Engineer: The target is a type I restriction modification DNA specificity domain-containing protein from Moraxellaceae, possibly just one domain of it.

Target sequence: MQLKDLAKIFVGLNKKFINQGDTLITVRQLTAQNFTDLGTLEIDDNPDSLVAISPEVFTTQQLQVGDVLLVARGFNMRSVIVRAQDMGDIPLVVGVNCFILRAKPNLLLPEVLVSLLNSEYGQAWLATHNRATVTATISVGRLKKWQIDVPSQENQQKLADFFWQNIATLQALNQLMQQHQRTASAVFHTLMPQGSHHDQ

Starting antibody Fv, heavy chain (HC) and light chain (LC): VH: EVQLVESGGGLVQPGRSLRLSCAASGFDLNLYKMHWARQVPGKGLEWVSGIRGGEGYVEYADSVKGRFAMSRDNAKNSLYLEMNSLRTEDTALYYCAKVSVILTQNNYYYKVVWGQGTTVTVSS VL: DIQMTQSPSSLSASVGDRVTITCRASQSISKRLSWYQQKPGKAPKLLINSASNLQSGVPPWFSGSGSGTDFTLTISSLQPEDFATYYCQQRLGGRSTFGQGTKVEIK

This is the structural model for those sequences.
């Protein structure tokens, strides 16, 4: 099946739609800098990422849980999945250099889609089908025509379960590594001389 | 003028059901994140549920998940909380709340608008 | 749900005192914490968002600090109008949890 038959594919928010109209809604515009290597988003409270858009643009551009975001420009065309925990009080959109892939219900699980795009096979496909005139890019039209061998519903569920288990495992390992680094720093601080002290 | 008016509270027996309403005026309810919260006598504030603007995804507190259902009717600009299998610990003053973000040149602020509340008493 | 533990549950203080209220989350919430003031018979008022961002119209003797799991609300010089109950609220994602509240009483 072609990818267009399995997911709705559209481009992120274009700058020309920002601050256009009488009634504006504040949203957070994500970029590739928010994409982690785990296939997830990392979102901070940086006010520079906040933009204002019309209700009409908001309705079409607001990210949903399960959306898969793909960097459409540059050397590293990685993808992430939008999770319920990423959704706060400020609605999310993604910039025009990214595509939003919204898997169709009962045809494709979003976890399978993000895993495919980040797999060696998917990355090879993206590398082969980009246009490197000035900066490597992939067109929406080329992406829509990508032929996908869809796994059975049973195997899709197994892939989705593994995807989430793998993220949980990698997050736990990262937290353990950070704890160990903090412990090592605290031990160093405790045992090293602090130089001259002015406090009595 | 942004206003939220809750209604539908009352006295009910445990195990029964009740539907709360929140009528919104001065804004399009569909565009904003909306919440139900409750003031529990002797215990304080408790978040109950939230619905996102636009697509309408709903999240629930663990204490009410599976028993309460939050929804909205865009045509009536109204928010609902259907409360099933009510328990005595659900006794509270229930508020709806609107959350919005005001963007300034160098910063942003949250604005939270609360309704007046509607009282639910669950007692034998 | 993420549990939010406030301390103390109540306190008494005189006008001009420095008051501190703490809030601890059961897991890291980064800076996704709000502080509210509630007076009897009134809806809660948002004081601070994102741990330390003072909201418009809030007096400058209020301040907030913290990140991760430990957060503090400070009233640097308590005023008569600051008699109220204070709540922290975590806002990490689409879900939320309030602390149990801290009642500040004027001596």
């Amino acid at each position: 099946m072609q990818l267009k038959d399995l997911a709705k594919i559209f481009v992120g928010l274009n700058k020309k739609f920002i601050n256009q109209g009488d009634t504006l809604i504040t949203v957070r515009q994500l970029t590739a800098q928010n994409f982690t290597d785990l296939g997830t988003l990392e979102i901070d409270d940086n006010p520079d990422s906040l933009v204002a858009i019309s209700p009409e643009v908001f309705t079409t551009q607001q990210l949903q849980v399960g959306d898969v975001l793909l960097v459409a420009r540059g050397f590293n065309m990685r993808s992430v999945i939008v999770r319920a925990q990423d959704m706060g009080d400020i609605p999310l959109v993604v910039g025009v250099n990214c595509f939003i892939l919204r898997a169709k219900p009962n045809l494709l699980l979003p976890e399978v889609l993000v895993s495919l795009l980040n797999s060696e096979y998917g990355q090879a496909w993206l590398a082969t089908h980009n246009r490197a005139t000035v900066t490597a890019t992939i067109s929406v039209g080329r992406l829509k025509k990508w032929q996908i061998d869809v796994p059975s519903q049973e195997n899709q569920q197994k892939l989705a379960d593994f995807f989430w288990q793998n993220i949980a495992t990698l997050q736990a390992l990262n937290q353990l590594m950070q704890q160990h680094q903090r412990t090592a720093s605290a031990v160093f601080h405790t045992l090293m001389p602090q130089g001259s002290h002015h406090d009595q | 003028e942004v206003q939220l008016v809750e209604s539908g509270g009352g006295l009910v027996q445990p195990g029964r059901s009740l539907r709360l309403s929140c009528a919104a005026s001065g804004f399009d309810l569909n565009l904003y994140k909306m919440h139900w919260a409750r003031q529990v006598p002797g215990k304080g504030l408790e978040w109950v549920s939230g619905i996102r603007g636009g697509e309408g995804y709903v999240e629930y507190a663990d204490s009410v998940k599976g028993r309460f259902a939050m929804s909205r009717d865009n045509a009536k600009n109204s928010l609902y909380l259907e409360m099933n299998s009510l328990r005595t610990e659900d006794t509270a003053l229930y508020y709806c709340a609107k959350v919005s973000v005001i963007l300034t040149q160098n910063n942003y602020y949250y604005k939270v608008v609360w309704g007046q509340g509607t009282t639910v008493t669950v007692s034998s | 749900d993420i549990q939010m533990t406030q301390s103390p549950s109540s306190l008494s203080a005189s006008v001009g005192d420095r008051v501190t209220i703490t809030c601890r989350a059961s897991q890291s919430i980064s800076k996704r914490l709000s502080w509210y003031q509630q007076k009897p018979g009134k809806a809660p008022k948002l004081l601070i968002n994102s741990a330390s961002n003072l909201q418009s119209g809030v007096p400058p003797w209020f301040s907030g600090s913290g990140s991760g799991t430990d957060f503090t609300l400070t009233i640097s010089s308590l005023q008569p109008e600051d008699f109220a109950t204070y709540y922290c609220q975590q806002r990490l994602g689409g879900r939320s949890t309030f602390g149990q509240g801290t009642k500040v009483e004027i001596k």

Analyst: All structures and binding effects discussed here are computed, not measured.

Engineer: Numbering each chain sequentially, what does glutamate in place of HC Leu31 do?

Analyst: Leu31, in CDR-H1, rests against the target's Ile25, Pro55 and Phe58. With glutamate, computed binding goes down sharply, and the model cannot place the antibody reliably. This greasy patch probably offers nothing to offset stripping water from a carboxylate.

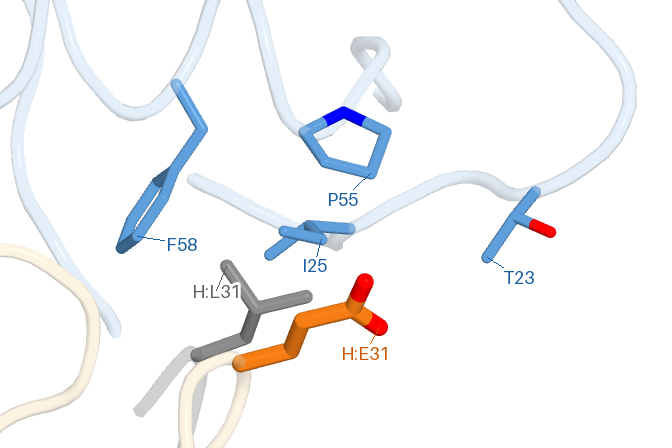
Glutamate (orange) in place of HC Leu31 (gray), with the target's Ile25, Pro55 and Phe58 in blue. Only one of the repeated predictions is pictured each time, with dashes for its possible hydrogen bonds; only those that persist from model to model count as bonds in the text.

Engineer: And phenylalanine in place of Leu31?

Analyst: That design scores level with the parent sequence. The ring covers the same patch, while HC Tyr110 slips off the target's Asp89. Extra bulk seems to fit without helping.

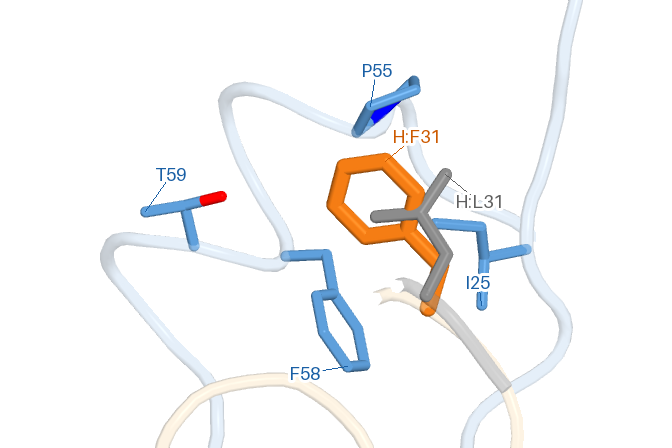
Phenylalanine in place of HC Leu31, near the target's Ile25, Pro55 and Phe58.

Engineer: What about methionine in place of Leu31?

Analyst: Computed binding hardly moves. Methionine keeps the target's Ile25 and Phe58 but misses Pro55, and HC Glu55 now meets the target's Gln62. The patch apparently accepts various nonpolar shapes. Leucine stays.

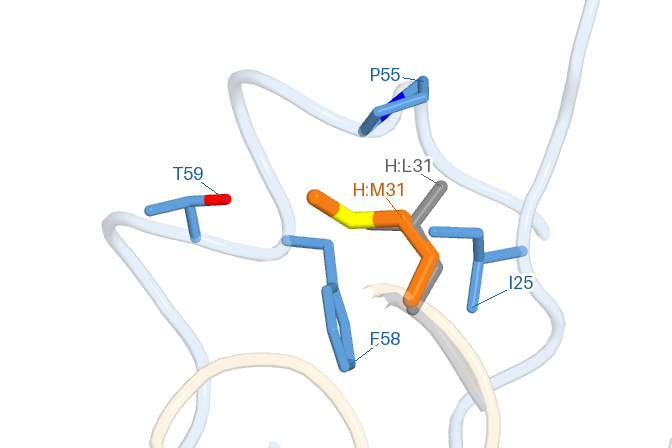
Methionine in place of HC Leu31, near the target's Ile25, Pro55 and Phe58.

Engineer: In CDR-H2, how does serine in place of HC Glu55 fare?

Analyst: Glu55 lies against the target's Gln64, and the replacement is computed to be neutral. Serine keeps that contact and hydrogen-bonds through its backbone to the target's Gln62, while HC Arg52 bonds to the backbone of the target's Gly88. The negative charge looks dispensable.

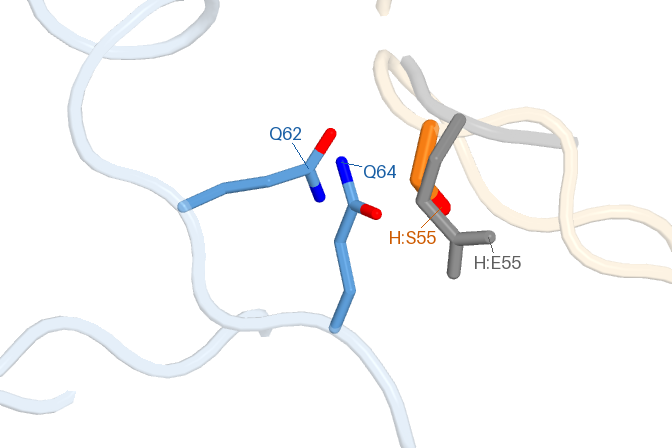
Serine in place of HC Glu55, beside the target's Gln62 and Gln64.

Engineer: Threonine in place of HC Glu59?

Analyst: Glu59 only grazes the target's Ala84. By the model, this design is about as likely to bind as the parent sequence. Threonine makes no lasting contact, so the position is probably peripheral.

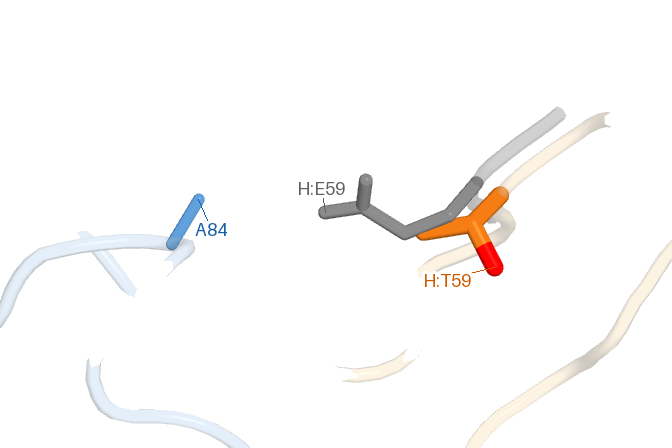
Threonine in place of HC Glu59, with the target's Ala84.

Engineer: What happens with methionine in place of HC Arg52?

Analyst: Arg52 leans on the target's Met87, and the design scores about the same as the parent sequence. Methionine merely brushes the target's Gln62, Met87 and Gly88, suggesting that arginine's packing adds little.

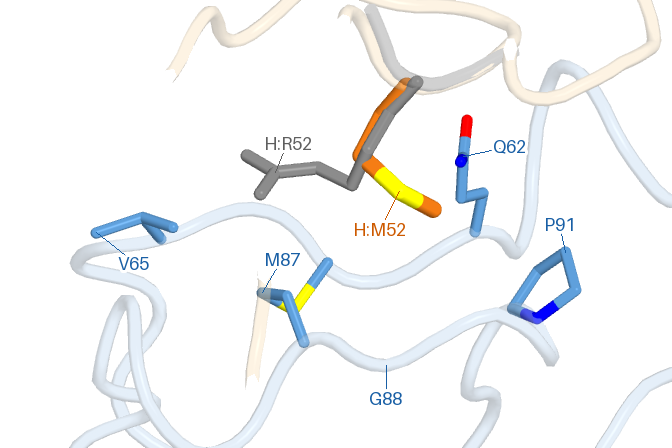
Methionine in place of HC Arg52, near the target's Gln62, Met87 and Gly88.

Engineer: How about asparagine in place of HC Lys33?

Analyst: Lys33, in CDR-H1, forms a salt bridge with the target's Asp89. The replacement is computed to be favorable, so this design becomes the parent sequence. Asparagine hydrogen-bonds to the backbone of the target's Gly88. LC Gly93 also gains a backbone-to-backbone bond with the target's Met87, and HC Glu55 reaches the target's Gln62. A short, neutral amide may let this target loop settle closer, and LC Arg91 already supplies a countercharge for Asp89.

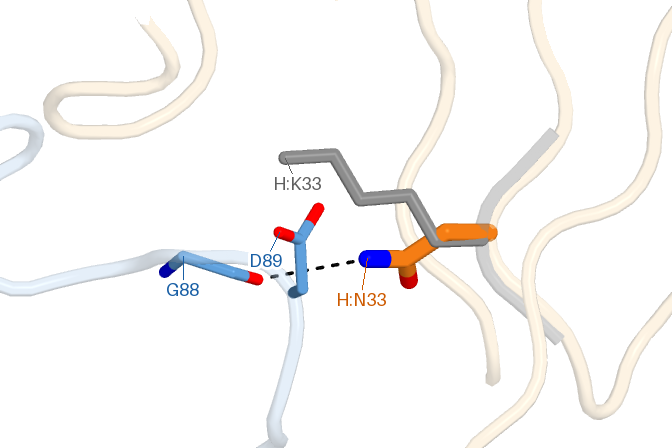
Asparagine in place of HC Lys33, by the target's Gly88 and Asp89.

Engineer: With Asn33 carried forward, what does glutamine in place of HC Arg52 do?

Analyst: Arg52 now bonds to the backbone of the target's Ala84 besides touching Met87. Computed binding stays about where it was. Glutamine only skims the target's Met87 and Gly88, and HC Glu55 loses its packing against the target's Gln62. Those lost contacts seem inessential, though arginine remains in the parent sequence.

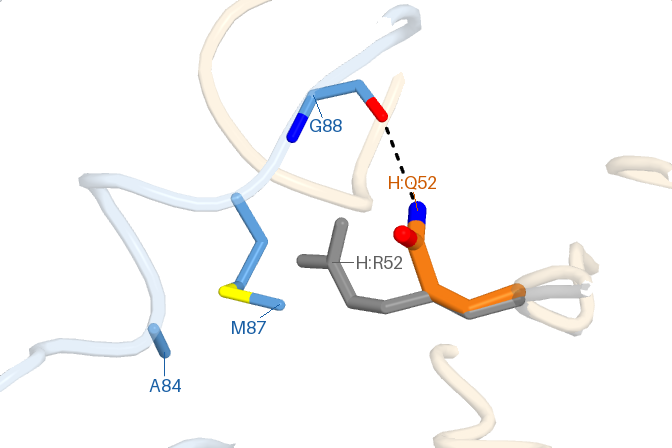
Glutamine in place of HC Arg52, near the target's Ala84, Met87 and Gly88.

Engineer: Suppose we combine histidine in place of HC Tyr110 with histidine in place of LC Leu92?

Analyst: Tyr110, in CDR-H3, sits against the target's Asp89 and Ile90, while Leu92, in CDR-L3, grazes its Gln85 and Met87. The pair is computed to be neutral and is not kept. His110 hydrogen-bonds to Asp89 but leaves Ile90, and His92 stays marginal. LC Arg32 trades its salt bridge with the target's Asp45 for a bond to the Gln85 backbone. Gains and losses may cancel, but the replacements cannot be judged separately.

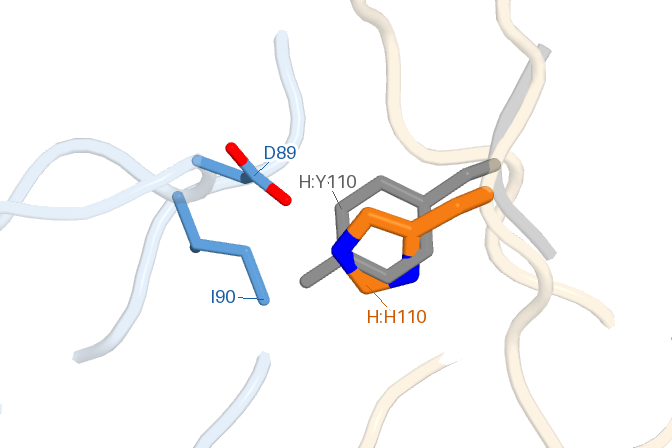
Histidine in place of HC Tyr110, with the target's Asp89 and Ile90.

Engineer: Asparagine in place of HC Glu55?

Analyst: Glu55 currently touches the target's Gln62 and Gln64, and its backbone bonds to Gln62. The design scores on a par with the parent sequence. Asparagine keeps Gln62 but exchanges Gln64 for a bond to the backbone of the target's Leu63. HC Asn33 and Arg52 gain bonds to the backbone of the target's Asp89 and Gly88, respectively. The contacts don't explain why this brings no benefit.

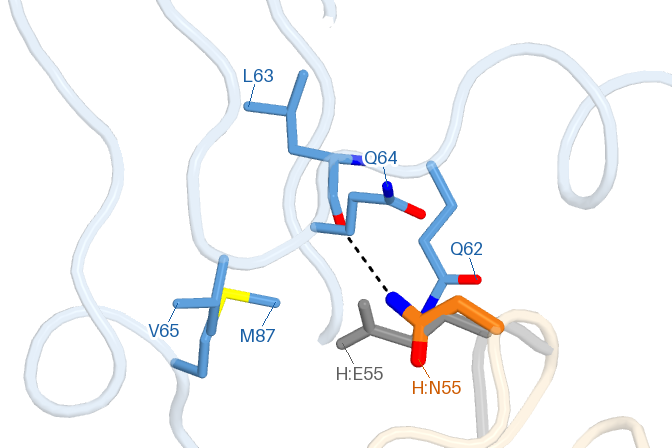
Asparagine in place of HC Glu55, near the target's Gln62, Leu63 and Gln64.

Engineer: And next door, asparagine in place of HC Gly54?

Analyst: Gly54 has only fleeting contact with the target's Phe58 and Gln62. Computed binding is essentially unchanged. Asparagine nestles against the target's Phe58 and Thr59 and bonds to Gln62 and the Thr59 backbone, while HC Glu55 stops packing against Gln62. The new bonds may simply replace bonds to water.

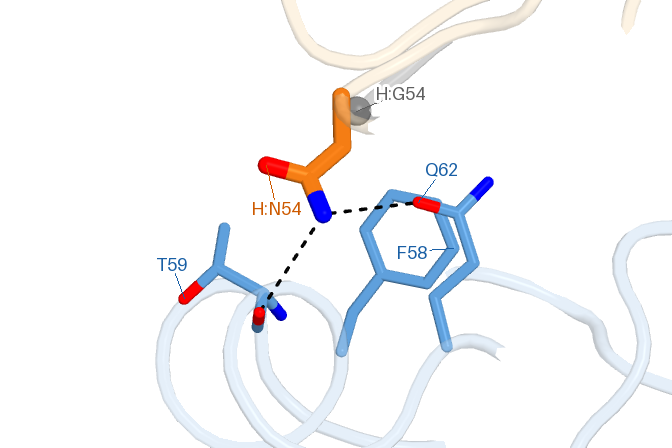
Asparagine in place of HC Gly54, beside the target's Phe58, Thr59 and Gln62.

Engineer: What about lysine in place of HC Leu31?

Analyst: Leucine still covers the target's Ile25, Pro55 and Phe58. With lysine, the design is less likely to bind, by the model. The same contacts persist, presumably through lysine's hydrocarbon stem. Given the glutamate result, the patch seems to disfavor either charge, with lysine perhaps suffering less because its tip can reach water.

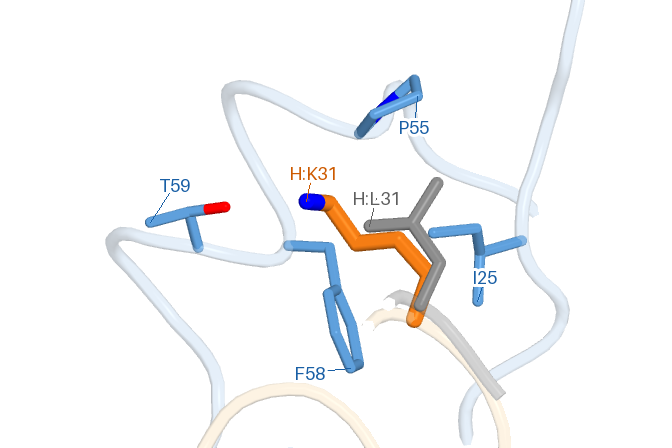
Lysine in place of HC Leu31, near the target's Ile25, Pro55 and Phe58.

Engineer: How does glutamine in place of HC Arg52 fare together with leucine in place of HC Val99?

Analyst: Arg52 contacts the target's Ala84 backbone and Met87, and Val99, in CDR-H3, touches its Asp89. This design scores above the parent sequence, and both replacements carry forward. Gln52 lies against Met87 and bonds to the backbone of the target's Gly88, while Leu99 stays on Asp89. HC Tyr110 gains a hydrogen bond to Asp89 but leaves the target's Ile90, and LC Gly93 loses its bond with Met87. Glutamine alone was neutral, so the gain probably needs the larger leucine, either by itself or in partnership.

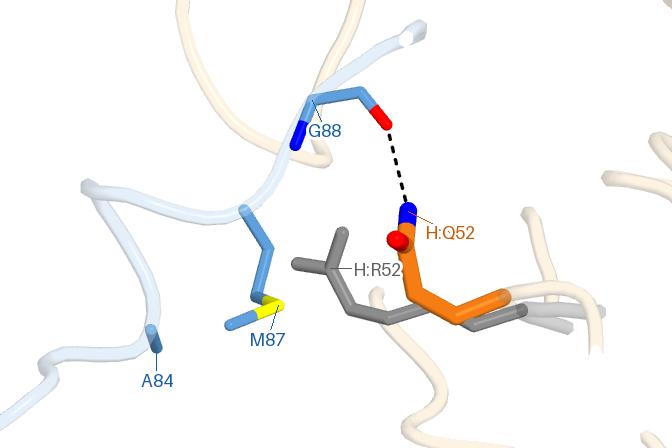
Glutamine in place of HC Arg52, shown with the target's Ala84, Met87 and Gly88.

Engineer: What does proline in place of LC Gly94 do?

Analyst: Gly94, in CDR-L3, shares a backbone-to-backbone hydrogen bond with the target's Met87. Computed binding goes up, and proline is kept. The bond disappears, but the ring fits against the target's Ala84, Gln85 and Met87. That added surface, and perhaps a stiffer loop, could outweigh the loss.

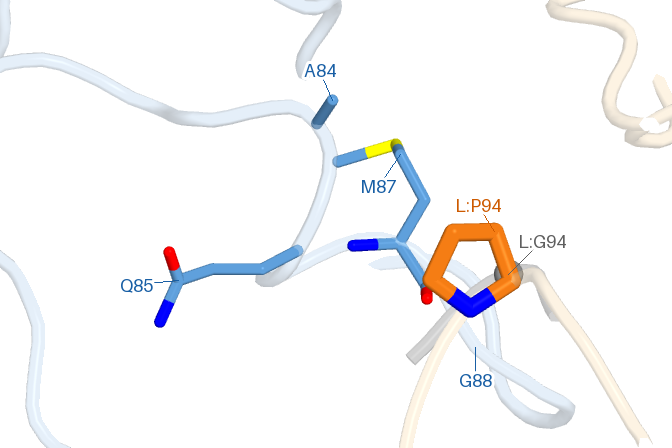
Proline in place of LC Gly94, near the target's Ala84, Gln85 and Met87.

Engineer: Which design is best overall?

Analyst: The one combining HC Asn33, Gln52 and Leu99 with LC Pro94. It scores far above the starting antibody, and its predicted interface is confident.

Final sequence: VH: EVQLVESGGGLVQPGRSLRLSCAASGFDLNLYNMHWARQVPGKGLEWVSGIQGGEGYVEYADSVKGRFAMSRDNAKNSLYLEMNSLRTEDTALYYCAKLSVILTQNNYYYKVVWGQGTTVTVSS VL: DIQMTQSPSSLSASVGDRVTITCRASQSISKRLSWYQQKPGKAPKLLINSASNLQSGVPPWFSGSGSGTDFTLTISSLQPEDFATYYCQQRLGPRSTFGQGTKVEIK

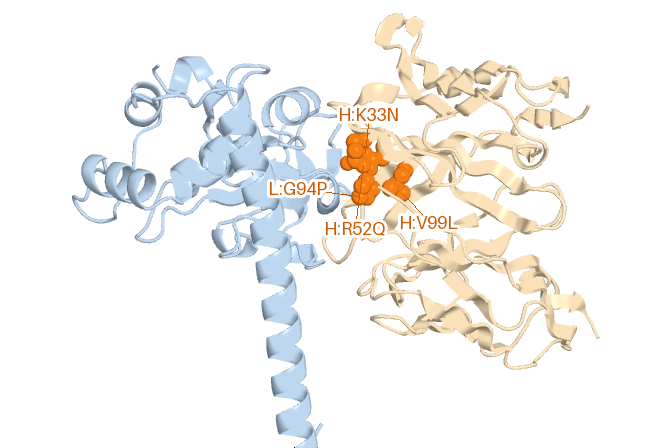
The final complex, with the target pale blue, the antibody pale orange and the changed side chains as orange spheres.

Engineer: So what does this target want from a binder?

Analyst: The predictions favor a nonpolar side chain at HC 31, against the target's Ile25, Pro55 and Phe58. Along the target's stretch from Ala84 to Asp89, they favor asparagine at HC 33, glutamine at HC 52 paired with leucine at HC 99, and proline at LC 94. HC Tyr110 and LC Arg91 hold Asp89 in the model.

Other modelled contacts were never varied. HC Val101, Leu103 and Tyr108 cover the target's Thr26, Pro47, Leu50, Val51 and Ile90, HC Tyr57 meets its Val65 and Ala84, and LC Arg32 pairs with its Asp45.

The predictions argue against charge at HC 31, especially glutamate, and against expecting much from the polar replacements tried at HC 54, 55 and 59.